Biochemist: How does a nanobody grip a surface that mixes aromatic rings and prolines with charged side chains and exposed backbone? The target is an archaeal chagasin family peptidase inhibitor, I42.

Target: MELTKGQTLNVTLEANPSTGYSWEVVELNNNILRQIGEPEYQQISNFTSEHPVVGAPVMQNFRFEIINTGQTTLKLVYRRPWEKDAAPSNNFSVDLVVR

Starting nanobody: QVQLQESGGGLVQPGGSLRLSCIASGRTFSVSQYGWFRQVPGKERTFVSGIWARSGYAYYVNSVKGRFTISRDRAKNTVYLQMNSLKPEDTAVYYCAAFALGTGDDYWGQGTQVTVSS

Structural biologist: Every structure and outcome here is computed, with no experimental confirmation. Numbering runs sequentially along each chain, not by an antibody scheme, and all swaps are in the binder.

Biochemist: Does the F29M, Y57N mutant retain, exceed or fall short of the starting design's binding?

Structural biologist: It is predicted to exceed it, and becomes the running best. In CDR2, Y57 lies against target S18 and V54, whereas the smaller N57 just grazes target P17. In CDR1, M29 loses the phenylalanine's faint contact with target E38. These contacts don't explain the gain.

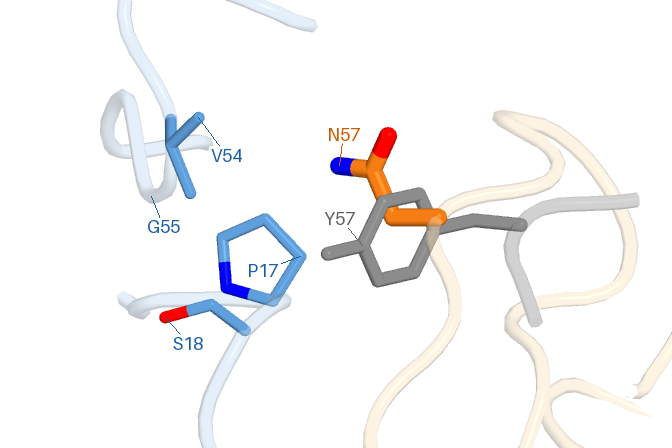
Y57N beside target P17, S18, V54 and G55, with the old side chain gray, the new one orange and target residues blue. Here and below, any dashes link polar atoms that lie close in one sampled model; a bond that most other predictions lack is treated as absent in the text.

Biochemist: Compared with the running best, do S55V, L101P and G102A improve binding?

Structural biologist: Yes, predicted binding improves, and all three carry forward. V55 trades a glancing contact with target Q43 for packing against Q42. In CDR3, the backbone hydrogen bond to target V25 passes from position 102 to P101, which leaves target P39 and Y41 for E24, while A102 takes over P39. The binder shifts, its Q33 bonding to target S22 and its W52 exchanging target G20 and Y21 for A15 and V58. Proline may stiffen the loop in this register, though no swap is isolated.

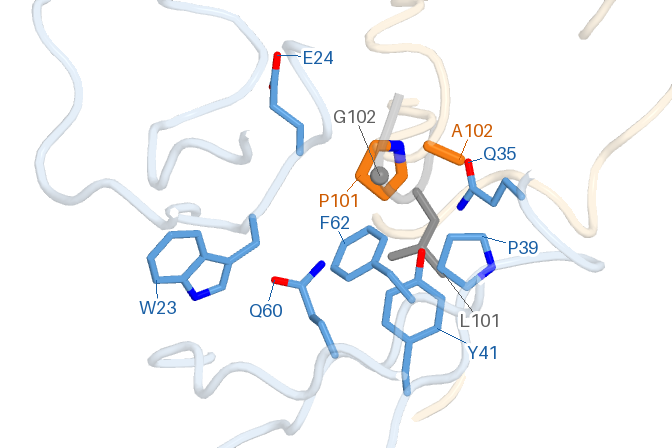
L101P and G102A among target W23, E24, P39 and Y41.

Biochemist: Give a verdict on M29R with A102M: tighter, looser or the same?

Structural biologist: About the same, as modelled, so neither is kept. R29 meets target E38 more fully, and M102 reaches beyond target P39 to Q35 and F62, but binder R54 loses its hydrogen bond to the P39 backbone. Extra contact brings no evident net benefit.

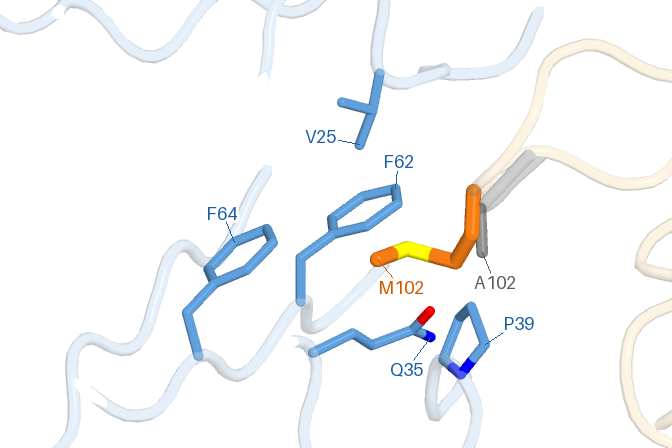
A102M near target Q35, P39 and F62.

Biochemist: Evaluate W52T, R54M and F99I together: better binder, worse or equivalent?

Structural biologist: A far worse binder by prediction, with no reliable pose. W52 normally spreads over target A15, P17, S22, Y41, V58 and Q60, R54 engages target P39 and Y41, and F99 rests on target P81 and W82. Removing both rings plausibly costs too much packing, but the blame can't be divided.

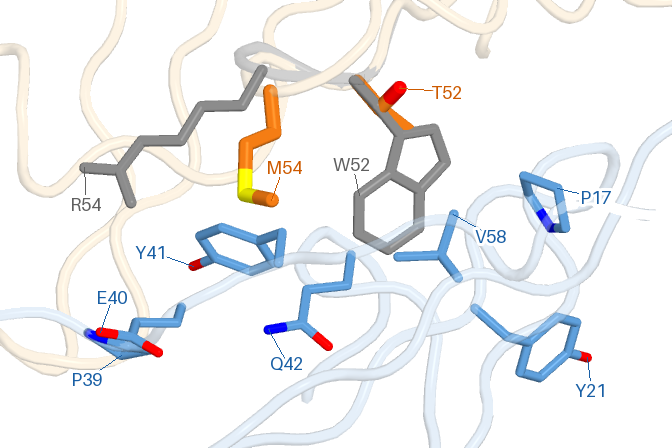
W52T and R54M, laid onto the earlier design's pose, near target P17, P39, Y41 and V58.

Biochemist: Is binding worse or better with Y59I?

Structural biologist: Far worse, in the prediction. Y59 in CDR2 bridges target S18, T19, G20 and W82, and with isoleucine the binder finds no convincing placement. A short, branched chain probably can't span that loop and the tryptophan as a flat ring does.

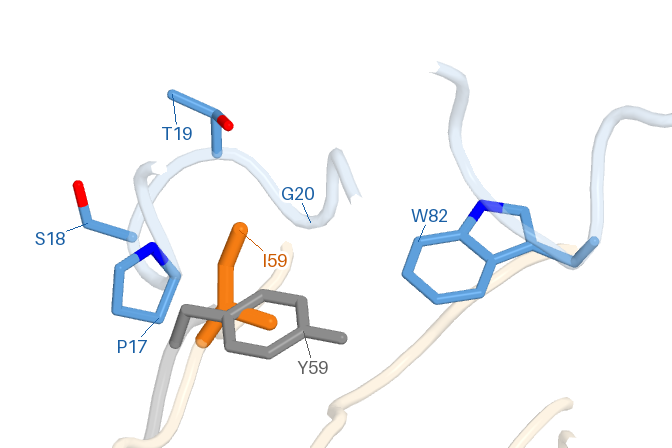
Y59I beside target S18, T19, G20 and W82.

Biochemist: How would binding shift if the binder took on F99P?

Structural biologist: It is expected to weaken sharply. CDR3 loses the ring that covers target P81 and W82, and the pose becomes uncertain. Proline offers less surface and may also distort the loop.

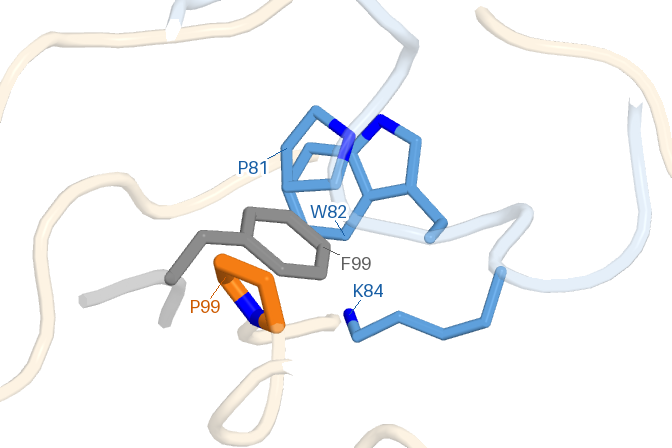
F99P near target P81, W82 and K84.

Biochemist: Does the Q33R, W52F, A102G mutant retain, exceed or fall short of the running best's binding?

Structural biologist: It falls far short in the model, without a trustworthy pose. Q33 had hydrogen-bonded to target S22 and the G20 backbone, W52 to the target P17 backbone, and A102 had leaned on target P39. Arginine may be too long, phenylalanine's ring has no donor, and glycine lacks the methyl; any could contribute.

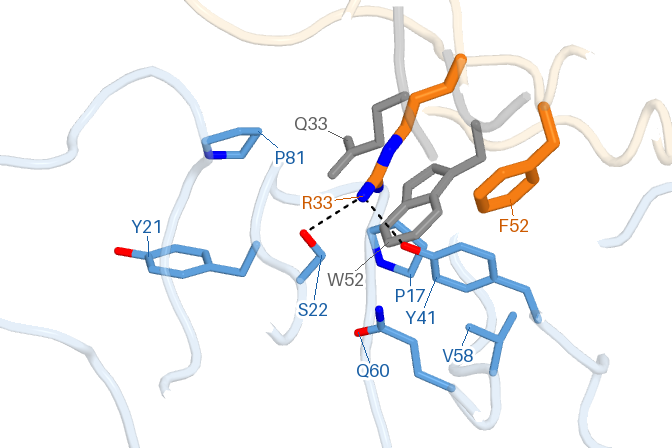
W52F and Q33R among target P17, S22, Y41 and P81.

Biochemist: Against the running best, does F99W improve binding?

Structural biologist: No, predicted binding declines. Tryptophan still covers target P81 and W82, but binder D106 loses its salt bridge to target K84. An aromatic ring seems to preserve the docking, while the larger one may disturb its neighbours.

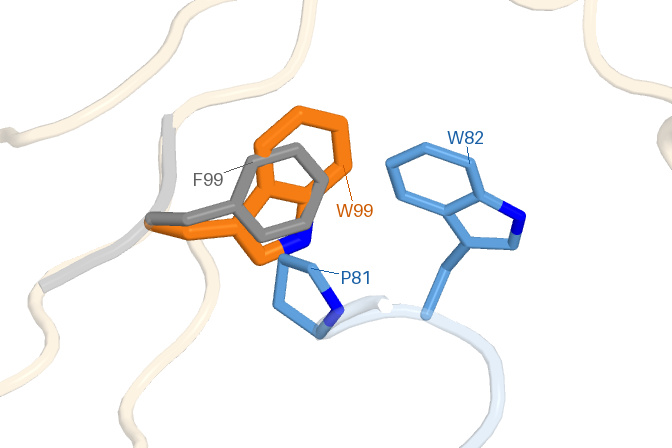
F99W beside target P81 and W82.

Biochemist: Your verdict on S30L, N57D and G104D: tighter, looser or the same?

Structural biologist: Looser, as computed. D104 replaces a backbone hydrogen bond to target K84 with a salt bridge, D57 stays against target P17, and L30 loses a light touch on target E38. The pose moves, separating binder S32, Q33 and W52 from target Y41, S22 and A15, respectively. Those losses may outweigh the new charge pair.

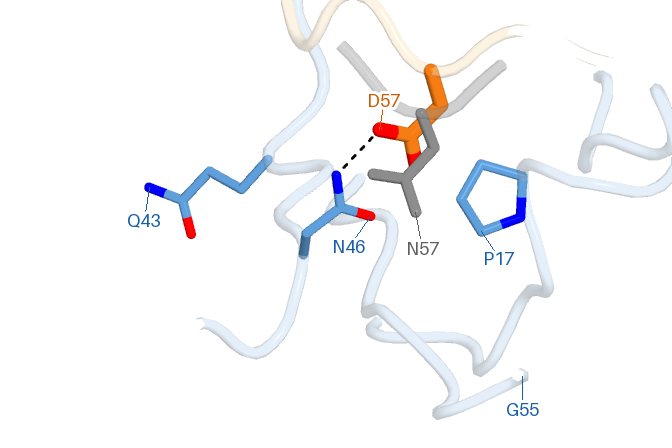
N57D near target P17, Q43, N46 and G55.

Biochemist: Evaluate S32K with D106F: better binder, worse or equivalent?

Structural biologist: A much worse binder in the prediction, which can't place it with confidence. S32 had sat against target Y41, and D106 had paired with target K84. Lysine may crowd the first spot, and phenylalanine can't form the salt bridge, but their effects aren't separated.

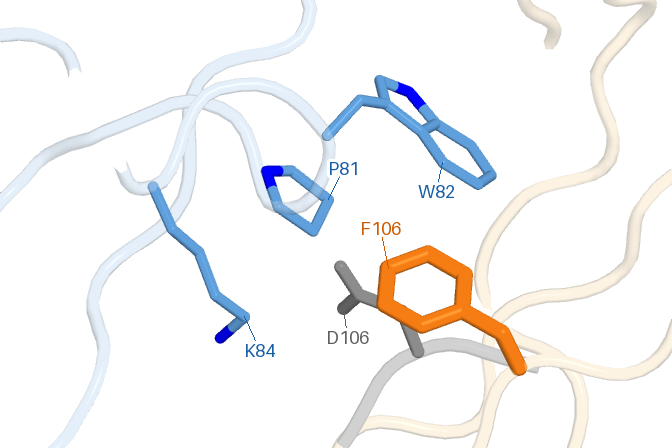
D106F near target P81, W82 and K84.

Biochemist: Is binding worse or better with W52Y?

Structural biologist: Neither; it is predicted to be about level, so W52 stays. Tyrosine covers less, just target P17 and G20, and hydrogen-bonds to the G20 and Y21 backbone. Binder V55 and N57 gain interactions with target P17, while binder S32, R54 and P101 each lose one elsewhere. Another aromatic with a hydrogen-bond donor can apparently serve here.

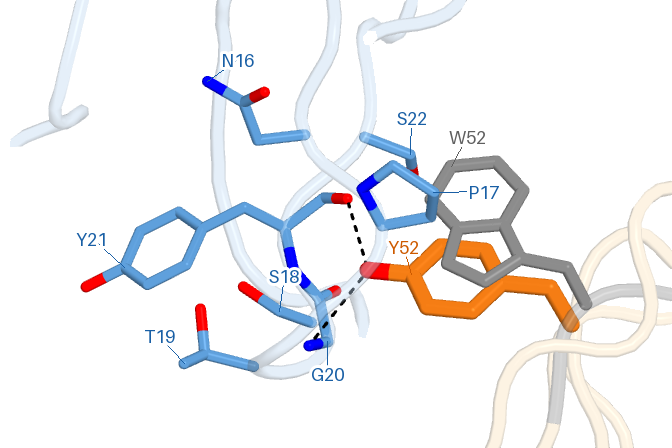
W52Y beside target P17, G20 and Y21.

Biochemist: How would binding shift with R54S, Y59L and P101Q?

Structural biologist: It would likely weaken greatly, and no dependable pose is predicted. The swaps remove R54 from target Y41, the Y59 ring from the target loop and W82, and the proline beside target E24. Given Y59I, losing that ring might be enough.

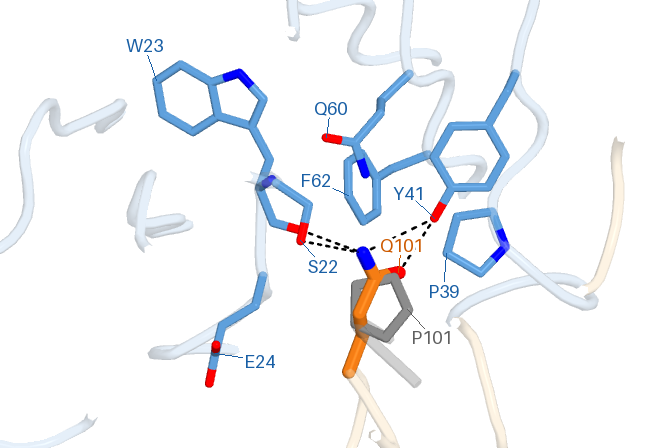
P101Q among target W23, E24, Y41 and F62.

Biochemist: Does the S32D, W52F, P101L mutant retain, exceed or fall short of the running best's binding?

Structural biologist: It is predicted to fall short. D32 moves from target Y41 to P39. F52 keeps target P17, S22 and Y41, but loses A15, V58, Q60 and the hydrogen bond. L101 keeps proline's contacts and adds target P81. Binder Q33 also lets go of target G20, and binder D106 approaches the like-charged target E24, so several costs may add up.

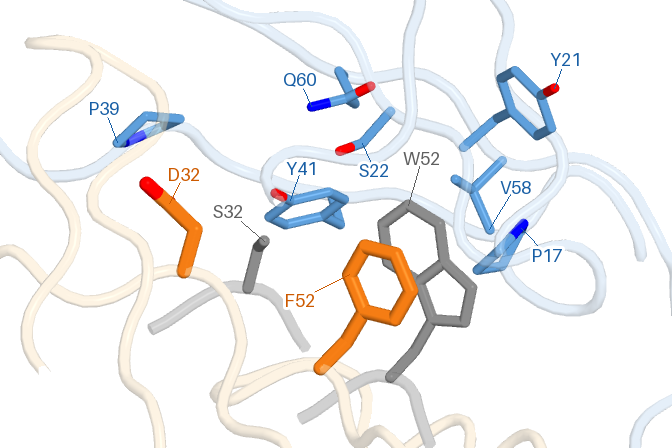
W52F and S32D among target P17, S22, P39 and Y41.

Biochemist: Compared with the running best, does S32G improve binding?

Structural biologist: Yes, modelled binding improves greatly, making this the running best. Serine in CDR1 presses on target Y41, whereas glycine only skims it. The binder's A102 backbone gains a hydrogen bond to target Q35, while R54 loses its bond to target P39. Removing the side chain may relieve crowding or free the backbone, though the contacts hardly account for so large a gain.

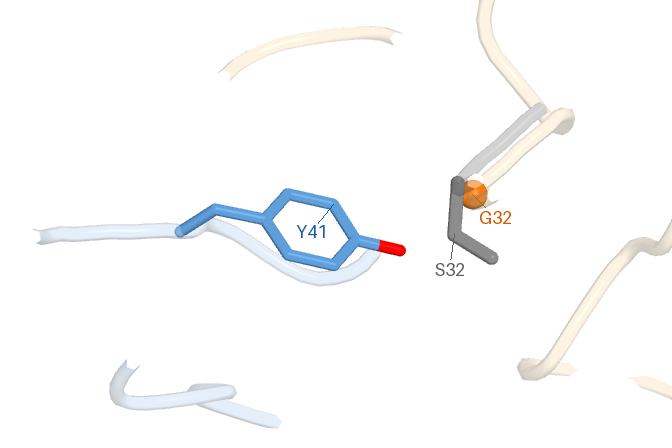
S32G beside target Y41.

Biochemist: Give a verdict on R27K, V55T and P101G: tighter, looser or the same?

Structural biologist: Much looser, by prediction. K27 keeps the charge but not arginine's salt bridge to target E38, and T55 loses faint contacts with target Y41, Q43 and V58. G101 gives up packing against target E24 and F62 and the backbone bond to V25, and binder A102 loses its bond to target Q35. A floppier CDR3 is one plausible cause.

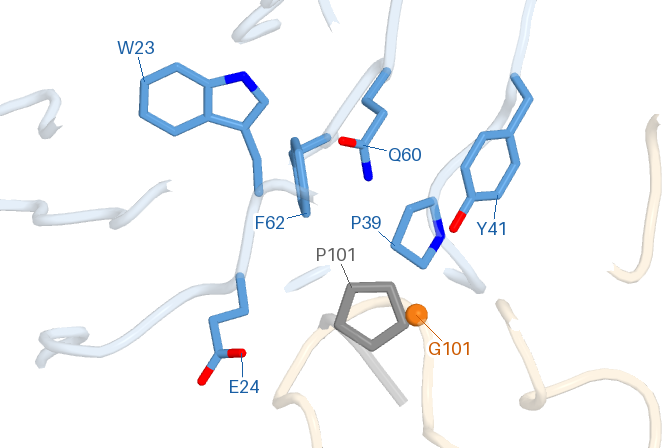
P101G among target W23, E24, P39 and F62.

Biochemist: Evaluate Q33L: better binder, worse or equivalent?

Structural biologist: A far worse binder, as computed. Leucine can't make glutamine's hydrogen bonds to target G20 and S22, and settles against target P81 and W82. Despite some new contacts elsewhere, binder W52 comes off target A15, V58 and Q60. The amide probably helps align the surrounding interface.

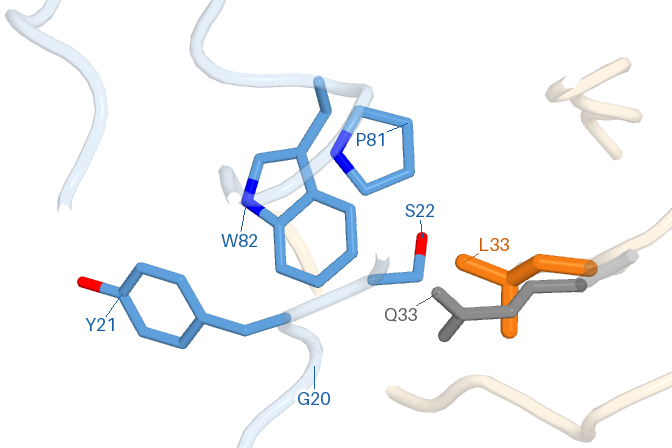
Q33L near target G20, S22, P81 and W82.

Biochemist: Is binding worse or better with F99S and T103E?

Structural biologist: Far worse in the model, with no settled pose. Serine can't replace a ring against target P81 and W82, while T103 had only brushed target V25. The other swaps at binder position 99 point toward F99S, without clearing the glutamate.

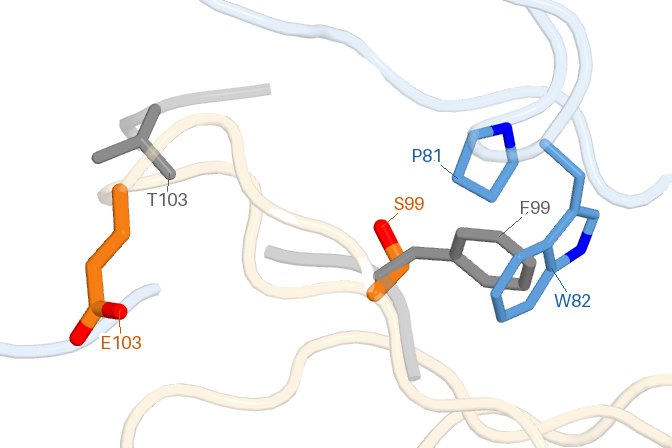
F99S and T103E with target P81 and W82.

Biochemist: How would binding shift with S30G and G104D?

Structural biologist: It is expected to weaken. Position 30 still grazes target E38. D104 trades its backbone bond to target K84 for salt bridges with target R79 and K84, but sits near the acidic target E24, and binder A102 loses its bond to target Q35. Repulsion or lost glycine flexibility may offset the bridges, though G104D never appears alone.

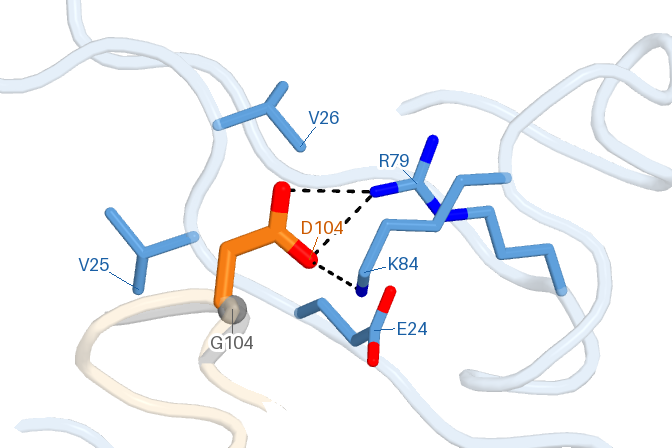
G104D among target E24, R79 and K84.

Biochemist: Which design is best overall?

Structural biologist: The one carrying F29M, S32G, S55V, Y57N, L101P and G102A. It is predicted to bind far better than the start, with a confidently modelled interface.

Final design: QVQLQESGGGLVQPGGSLRLSCIASGRTMSVGQYGWFRQVPGKERTFVSGIWARVGNAYYVNSVKGRFTISRDRAKNTVYLQMNSLKPEDTAVYYCAAFAPATGDDYWGQGTQVTVSS

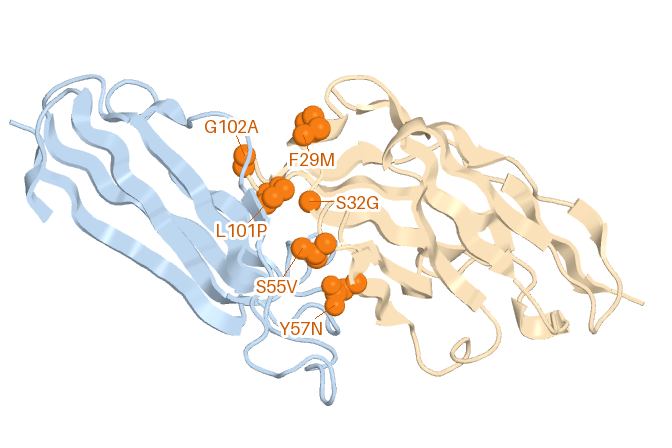
The whole final complex, target pale blue and binder pale orange, with side chains that differ from the start as orange spheres.

Biochemist: What does this target want from a binder?

Structural biologist: The predictions favor aromatic packing held in register by hydrogen bonds. Target W82 gathers binder Y59, F99 and the framework's F37 and F47, and phenylalanine fares best of the residues tried at 99. Near target P17, binder position 52 suits a ring with a donor, tryptophan or tyrosine. Position 33 favors glutamine for target G20 and S22, and position 32 favors glycine beside target Y41.

In CDR3, P101, A102 and G104 offer backbone hydrogen bonds to target V25, Q35 and K84, while binder R27 and D106 pair with target E38 and K84, though these positions change only in combination. The predictions argue against stripping the rings from 59 or 99, putting leucine at 33, or adding a salt bridge at the expense of existing hydrogen bonds.